# Refining a nanobody against a Pseudomonas terpene synthase

The target was a Pseudomonas terpene synthase: MWSNVSSEILFIASDLLGWFCCQDNLTDEDCTDPESLERQLRGIYNHAFTPNTTSRQPLAVGLADIIRRAGRLMSPLWKQRVGEQYLAYLAPCLVTLMHRAQGTQPGVEGYESLWQNAGGFQVCLEFIYLAQNIQLPSAVYYSPAWQELRSLALNLLKSVNDLLSFRMMENPDEDIYNLVTHLRHTQGYSPEQAALEVSHRIDQWARRFMSAQTLLPGRLAASGYDERAQERAMLCAQALHDQWRGNIAWHLMAPRYQSVRFAG

The starting binder was a 117-residue nanobody (VHH): QVQLQESGGGLVQPGGSLRLSCAASGFTFRINNMRWYRQAPGEEREFVAFITAILGFTNYADSVKGRFTISRDNGKNTLYLQMNSLKPEDTAVYFCVAEIAFEPWSWGQGTQVTVSS

Backbone model:
């Protein structure tokens, strides 16, 4: 895995992970003013994705640097897609702040709408194309077939992260976008019952992903895409598969690393 | 239950205009990204337009840029597609799509748009 990726790409990926840790601190700090947070998040977006903007906000400067370095290797279309995914991440950030300021919890309908996008994994997944050095055509990227694979990968990444976070966090019941916590509150499950249900859903989503992955070349061919486009899409689909499968394997090894402390 | 109900389709001459509406219920509309897709007979569903929830940023397929405008009214839980300068190639069933977690995207039943003399 690491032998297939240049050191520049590894540094970009590392910087992105560090950036999200700092971003989470901004949204986790007691900022009780949703309008102020929205202005900050909009400023970060505008500086990173809109030409001829300036900012001294460290998160804005940091994201703009990451996007500039990755964008030099990719394309303006890729940069636009990353911007779209960053905007999708903002909704759960703002809703979380609103609920903390009011001392409330989202309803079931609000939870299901925001859960997939709450961890920023949708932004991270856009960097798989950088790692593969592949530019998916816009029509392929936005196709229902591709978006299904992407959505399933997000479910897998988010849910596995929720299992880890629930086990490792001091106050796991306070994370409103943790699926284990959600099931405990809405179904009355014990922690063990909720974790088993999440594990069951992970199995179902993984099976659906592999089925959709197998069908992808035929669906692209039926839409008129040639063998080269099919092969490039399959490399990206395998990269999605490797990402969520590697995440699952890492969590299975987590008990061996419990003595390692992580900041934030 | 998520429900998406499109309306406003119909028959129009080339160069004409239509405005599609999509009434949404059963989820928190204002925090969901929304999309329009279309499907011509015998073809796969094709991306048309996208609008983000919070900041309202939009993106369009190249084939419709400058002619179509996606918009939303969070007070009415309604998504719109204003289609101007319509061409015969725009003939399709148009679908409203919501990005909702846990499940594949939620799709409406579609509304037929036919552009012909």
């Amino acid at each position: 895995m690491w032998s297939n990726v240049s050191s520049e790409i590894l540094f970009i990926a590392s910087d992105l992970l560090g950036w999200f840790c700092c971003q989470d601190n901004l949204t986790d700090e007691d900022c009780t003013d949703p309008e102020s947070l929205e202005r900050q998040l909009r400023g970060i977006y505008n500086h990173a994705f809109t030409p001829n903007t300036t900012s001294r906000q460290p998160l804005a400067v940091g994201l703009a640097d990451i996007i500039r370095r990755a964008g030099r290797l990719m394309s303006p279309l890729w940069k636009q897609r990353v911007g779209e995914q960053y905007l999708a991440y903002l909704a759960p950030c703002l809703v979380t702040l609103m609920h903390r300021a009011q001392g409330t919890q989202p309803g079931v309908e609000g939870y299901e709408s925001l859960w997939q996008n709450a961890g920023g994994f949708q932004v991270c997944l856009e960097f798989i194309y950088l790692a593969q050095n592949i530019q998916l055509p816009s029509a392929v990227y936005y196709s229902p077939a591709w978006q299904e694979l992407r959505s399933l990968a997000l479910n897998l990444l988010k849910s596995v992260n929720d299992l880890l976070s629930f086990r490792m966090m001091e106050n796991p019941d306070e994370d409103i976008y943790n699926l284990v916590t959600h099931l405990r509150h809405t179904q009355g499950y014990s922690p063990e019952q909720a974790a088993l249900e999440v594990s069951h859903r992970i199995d179902q989503w993984a099976r659906r992903f592999m089925s959709a992955q197998t069908l992808l070349p035929g669906r692209l061919a039926a839409s008129g895409y040639d063998e080269r486009a099919q092969e490039r899409a399959m490399l990206c689909a395998q990269a999605l598969h490797d990402q969520w499968r590697g995440n699952i394997a890492w969590h299975l090894m987590a008990p061996r690393y419990q003595s390692v402390r992580f900041a934030g | 239950q998520v429900q998406l109900q499109e309306s406003g389709g119909g028959l129009v001459q080339p160069g004409g205009s239509l405005r599609l509406s999509c009434a949404a219920s059963g989820f928190t509309f204002r925090i969901n990204n929304m999309r329009w897709y279309r499907q011509a007979p015998g073809e796969e569903r094709e991306f048309v337009a996208f609008i983000t929830a919070i900041l309202g940023f939009t993106n369009y397929a190249d084939s419709v840029k400058g002619r179509f405008t996606i918009s939303r009214d969070n007070g009415k839980n309604t998504l719109y597609l204003q289609m101007n300068s319509l061409k015969p190639e725009d003939t399709a069933v148009y679908f409203c799509v919501a990005e909702i977690a846990f499940e594949p995207w939620s799709w409406g039943q579609g509304t037929q748009v036919t552009v012909s003399s």

The site lay across several target helices. The nanobody's CDR1 loop met target Gly110, Ser113 and Leu114, while CDR2 covered a largely nonpolar patch around target Leu87, Ala91 and Leu94. CDR3 reached target Glu112, Trp115, Gln147 and Trp205, and framework residues rested on target Tyr142 and Pro144. Residues are numbered sequentially along each chain, without an antibody numbering scheme.

All structures and binding outcomes here were computed rather than measured. Each mutant was built on, and compared with, the best design so far, called the reference.

## 1. Phe102→Val

Binder Phe102, in CDR3, lay against target Glu112, Trp115 and Trp205. When it came to Phe102→Val, predicted binding got worse, and the starting design remained the reference. The mutant could not be placed reliably on the target. Valine was probably too short to replace a ring lying against tryptophans.

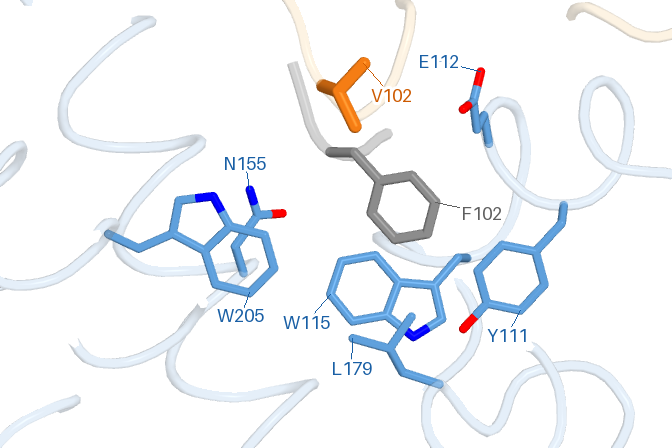
Phe102→Val, with the old side chain in gray, the new one in orange, and target residues including Glu112, Trp115 and Trp205 in blue. These views use one predicted model apiece and draw its polar contacts as dashes; the description keeps to bonds found in a majority of the models.

## 2. Trp105→Phe

Further along CDR3, Trp105 rested on target Gln147. According to the structural model, Trp105→Phe increased binding, and this mutant became the reference. Phenylalanine kept the Gln147 contact, and binder Leu55 gained one with target Tyr45. The smaller ring apparently sufficed here and may have let the binder settle differently.

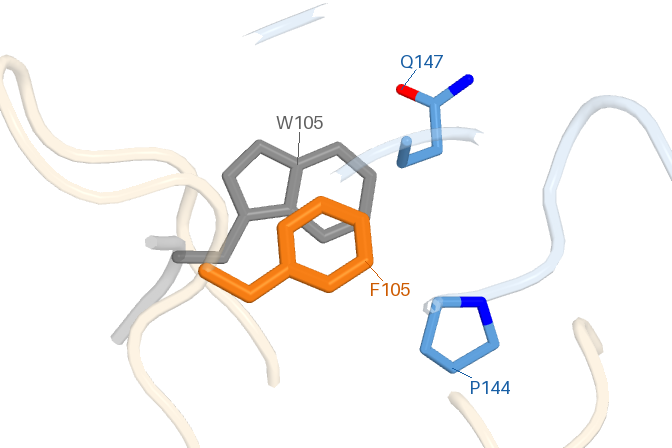
Trp105→Phe beside target Pro144 and Gln147.

## 3. Phe102→Val

In the new reference, binder Phe102 touched target Leu179 as well as Glu112, Trp115 and Trp205. Introduced into this binder, Phe102→Val severely compromised predicted affinity and was discarded. No dependable pose emerged, again suggesting that a small branched side chain could not fill the ring's place.

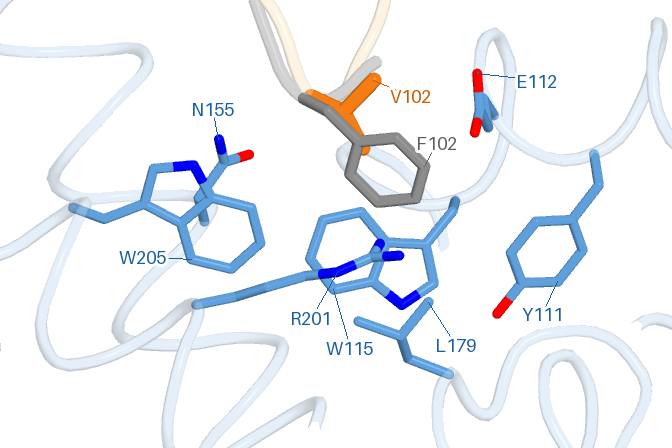
Phe102→Val among target Glu112, Trp115, Leu179 and Trp205.

## 4. Leu55→Ile

Binder Leu55, in CDR2, contacted target Arg42, Tyr45 and Leu87. By the model's reckoning, the Leu55→Ile mutant was a far weaker binder than the reference. Its placement was uncertain. Isoleucine matches leucine in size but branches closer to the backbone, which may have limited its reach or strained the loop.

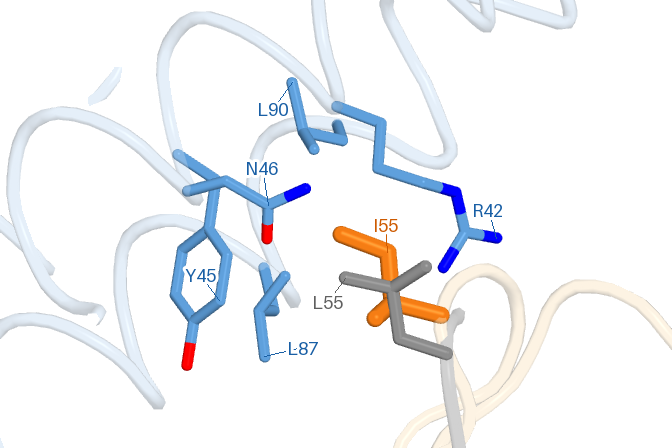
Leu55→Ile near target Arg42, Tyr45 and Leu87.

## 5. Ile54→Val

The neighbouring CDR2 residue, Ile54, sat against target Ala91 and Leu94. With Ile54→Val, the modelled association seemed to deteriorate sharply, so isoleucine stayed. The mutant had no convincing bound arrangement. Valine is one carbon smaller and perhaps left a gap over this nonpolar surface.

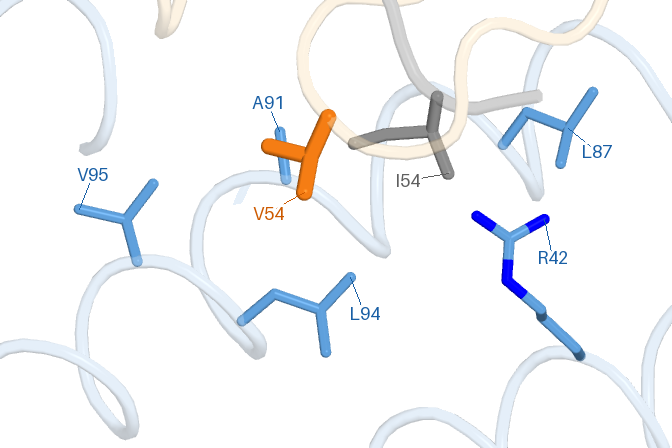
Ile54→Val facing target Leu87, Ala91 and Leu94.

## 6. Pro104→Arg

Binder Pro104, in CDR3, leaned on target Glu148 and Ser151. As for Pro104→Arg, computed binding got much worse, and the reference stood. No trustworthy contacts could be assigned. Arginine might in principle pair with the glutamate, but proline's compact shape and restraint of the backbone probably mattered more.

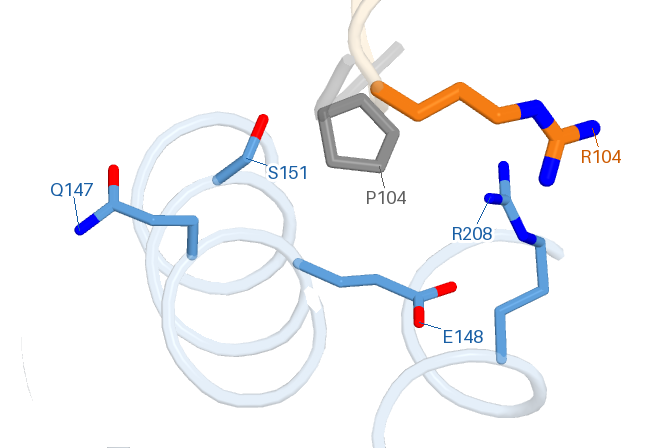
Pro104→Arg with target Gln147, Glu148, Ser151 and Arg208.

## 7. Phe57→Tyr

In CDR2, Phe57 lay over target Glu84 and Leu87. According to the structural model, Phe57→Tyr decreased binding, and it was not kept. The pose was left in doubt. Tyrosine adds only a hydroxyl, which may have lacked room or a hydrogen-bond partner.

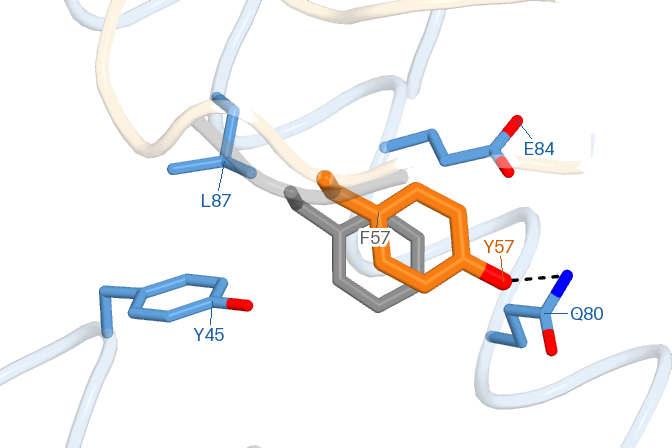
Phe57→Tyr beside target Tyr45, Gln80, Glu84 and Leu87.

## 8. Ala101→Gly

Binder Ala101, in CDR3, touched target Glu112, and their backbones were hydrogen-bonded. Once introduced, Ala101→Gly gave a greatly improved predicted affinity and joined Phe105 in the reference. The glycine backbone hydrogen-bonded to target Gln116 and Asn155 instead. Losing the methyl group probably gave the loop room, or flexibility, to reach these polar partners.

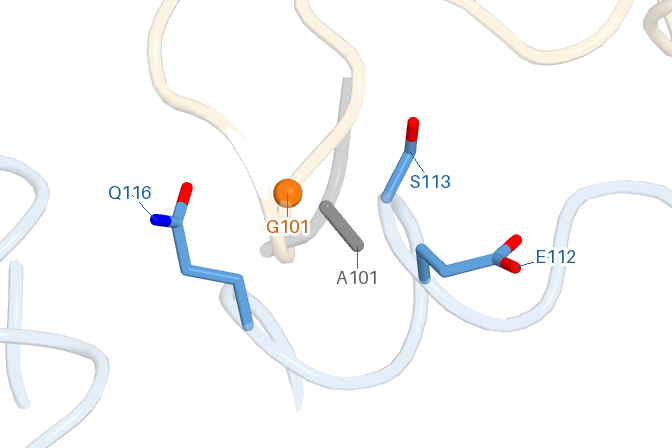
Ala101→Gly next to target Glu112, Ser113 and Gln116.

## 9. Asn32→Leu

Binder Asn32, in CDR1, hydrogen-bonded to target Ser113. The model rated the Asn32→Leu mutant a much weaker binder than the reference and could not position it with confidence. Leucine is similar in size, but its side chain cannot hydrogen-bond, so it likely left the serine without a partner.

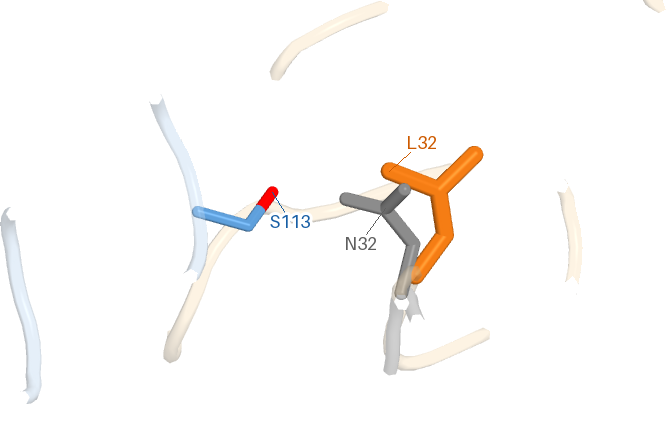
Asn32→Leu near target Ser113, with the mutant laid onto the reference pose.

## 10. Asn33→Ser

Next in CDR1, Asn33 only grazed target Ala88. With Asn33→Ser, the predicted association deteriorated greatly, and asparagine was retained. Serine made no consistent target contact, and the binder shifted position. So faint an original contact does not explain the loss, though asparagine may have supported the loop's shape.

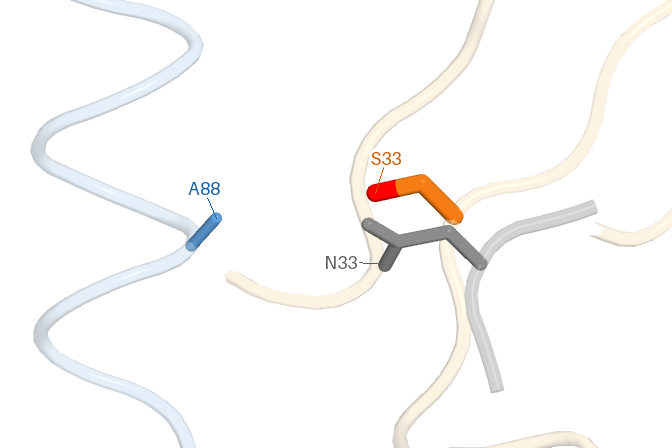
Asn33→Ser with target Ala88.

## 11. Ile31→Leu

Binder Ile31, also in CDR1, rested against target Gly110 and Leu114. When it came to Ile31→Leu, modelled binding got far worse, leaving the reference unchanged. Leucine touched the same residues, so the contacts offer no explanation. The precise shape of the side chain may have mattered.

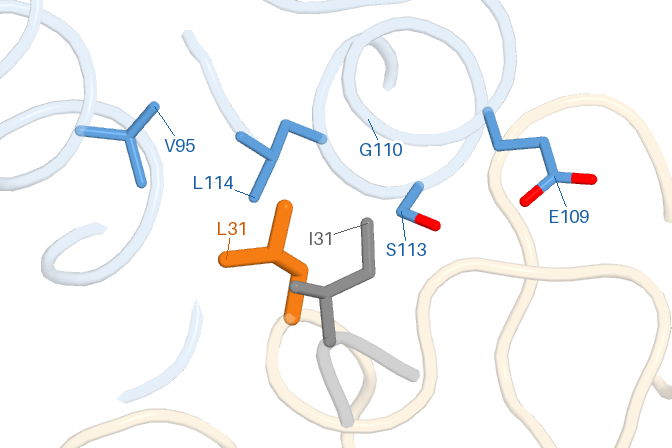
Ile31→Leu beside target Gly110, Ser113 and Leu114.

## 12. Asn33→Asp

This mutation put a negative charge at binder Asn33, which just brushed target Ala88. In the structural model, Asn33→Asp decreased binding, and it was dropped. Aspartate brushed Ala88 too. Elsewhere, binder Glu99 gained a salt bridge to target Arg150, while binder Phe57 lost contact with target Leu87. As with serine, the effect seemed indirect, and a new salt bridge did not guarantee a better design.

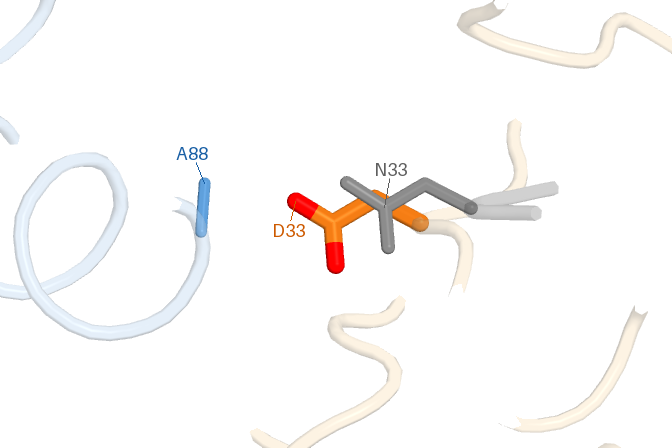
Asn33→Asp with target Ala88.

## 13. Gly101→Leu

Binder Gly101 hydrogen-bonded through its backbone to target Gln116 and Asn155. Introduced into CDR3, Gly101→Leu badly compromised the expected affinity, so glycine stayed. No reliable complex was obtained. Where even alanine had fared worse than glycine, leucine was probably too bulky.

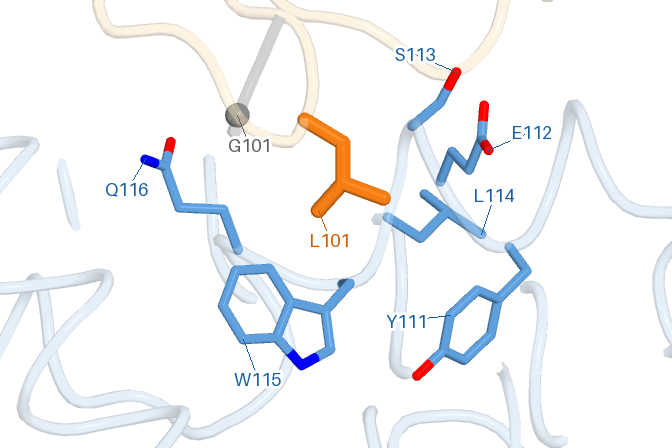
Gly101→Leu along the target stretch from Tyr111 to Gln116.

## 14. Phe102→Gly

Binder Phe102 now nestled among target Tyr111, Glu112, Trp115, Leu179 and Trp205, with its backbone hydrogen-bonded to Trp205. By the model's reckoning, the Phe102→Gly mutant bound far more weakly than the reference. Its pose was unresolved. Removing the ring presumably emptied this pocket, and consecutive glycines may also have loosened CDR3.

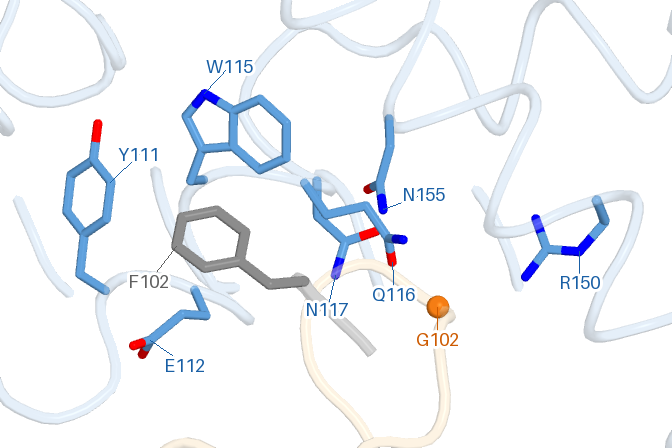
Phe102→Gly near target Tyr111, Glu112 and Trp115, with the mutant laid onto the reference pose.

## 15. Leu55→Tyr

In the current reference, Leu55 of CDR2 touched only target Leu87. With Leu55→Tyr, the modelled association seemed to improve, and the mutant became the reference. Tyrosine hydrogen-bonded to target Glu38 and lay against Arg42, Tyr45, Leu87 and Leu90, although binder Phe102 lost contact with target Tyr111. A long ring with a polar tip probably suited this mixed surface better than either leucine or isoleucine.

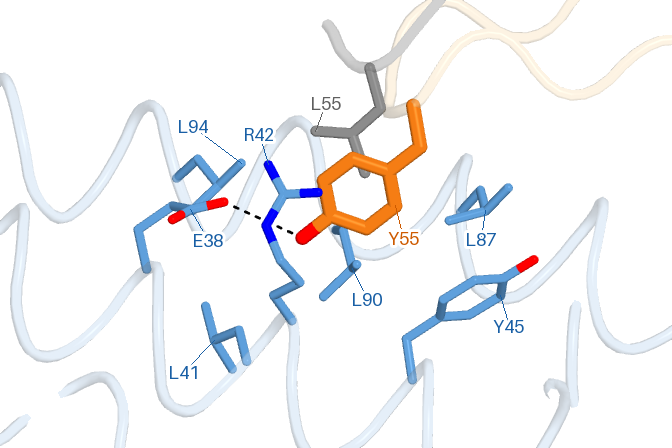
Leu55→Tyr among target Glu38, Arg42, Tyr45, Leu87 and Leu90.

## 16. Phe102→Trp

Binder Phe102 still contacted target Glu112, Trp115, Leu179 and Trp205, its backbone now hydrogen-bonded to target Asn155. In the case of Phe102→Trp, predicted binding stayed about where it was, and the reference kept phenylalanine. Tryptophan preserved the packing and added target Tyr111, but lacked the backbone bond. Binder Gly101 regained hydrogen bonds to target Gln116 and Asn155, and binder Ile31 touched target Gly110 again. The pocket apparently accepted either aromatic residue, with no net reward for extra size.

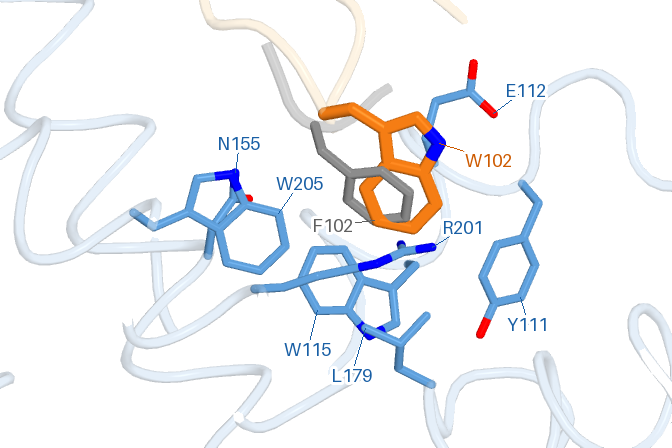
Phe102→Trp among target Tyr111, Trp115, Leu179 and Trp205.

## 17. Gly101→Ser

In this reference, binder Gly101 only skimmed target Glu112 and Ser113. Placed in the binder, Gly101→Ser gave a much poorer computed affinity and was set aside. Serine pressed against both residues and made hydrogen bonds to the target backbone there. However, binder Ile54 lost contact with target Leu90, and binder Phe102 lost its backbone bond to target Asn155. Even a small side chain here seemed to disturb the wider fit.

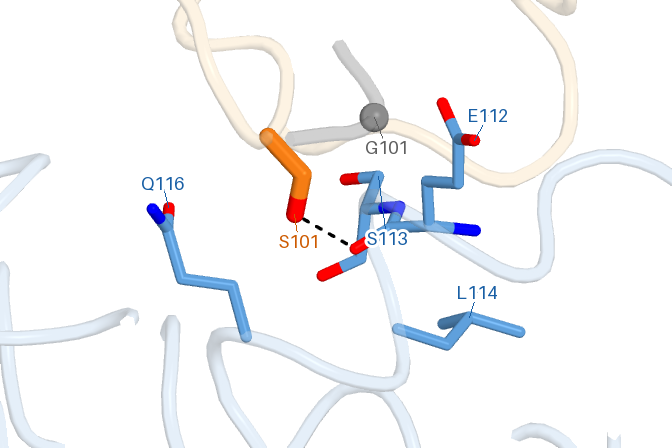
Gly101→Ser beside target Glu112, Ser113, Leu114 and Gln116.

## The resulting design and the target's preferences

The best design carried Leu55→Tyr, Ala101→Gly and Trp105→Phe. Its interface was modelled with confidence, and it was predicted to bind far better than the starting nanobody.

Its sequence was: QVQLQESGGGLVQPGGSLRLSCAASGFTFRINNMRWYRQAPGEEREFVAFITAIYGFTNYADSVKGRFTISRDNGKNTLYLQMNSLKPEDTAVYFCVAEIGFEPFSWGQGTQVTVSS

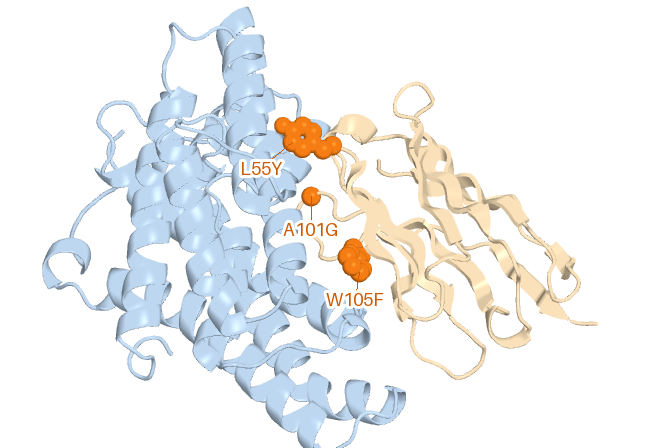
The final complex, with the target in pale blue, the binder in pale orange, and the changes Leu55→Tyr, Ala101→Gly and Trp105→Phe as orange spheres.

In CDR3, the predictions favored glycine at position 101, followed by a large aromatic residue, phenylalanine or tryptophan, against target Trp115, Leu179 and Trp205. They preferred proline to arginine at binder position 104, and phenylalanine to tryptophan at 105. In CDR2, they favored Ile54 and Phe57 over the patch around target Leu87, with binder Tyr55 both packing there and hydrogen-bonding to target Glu38. In CDR1, they favored keeping Ile31, Asn33 and Asn32, the polar partner of target Ser113. Framework Tyr37, Phe47 and Trp107 covered target Tyr142 and Pro144, but no mutant tested them.

The predictions argued against adding a side chain at binder position 101, shrinking the one at 102, or making 32 nonpolar. They also argued against assuming that conservative swaps are safe: Ile31→Leu, Ile54→Val, Leu55→Ile and Phe57→Tyr all lowered predicted binding. In the models, this target wanted closely matched nonpolar shapes, with polar groups placed where a partner was within reach.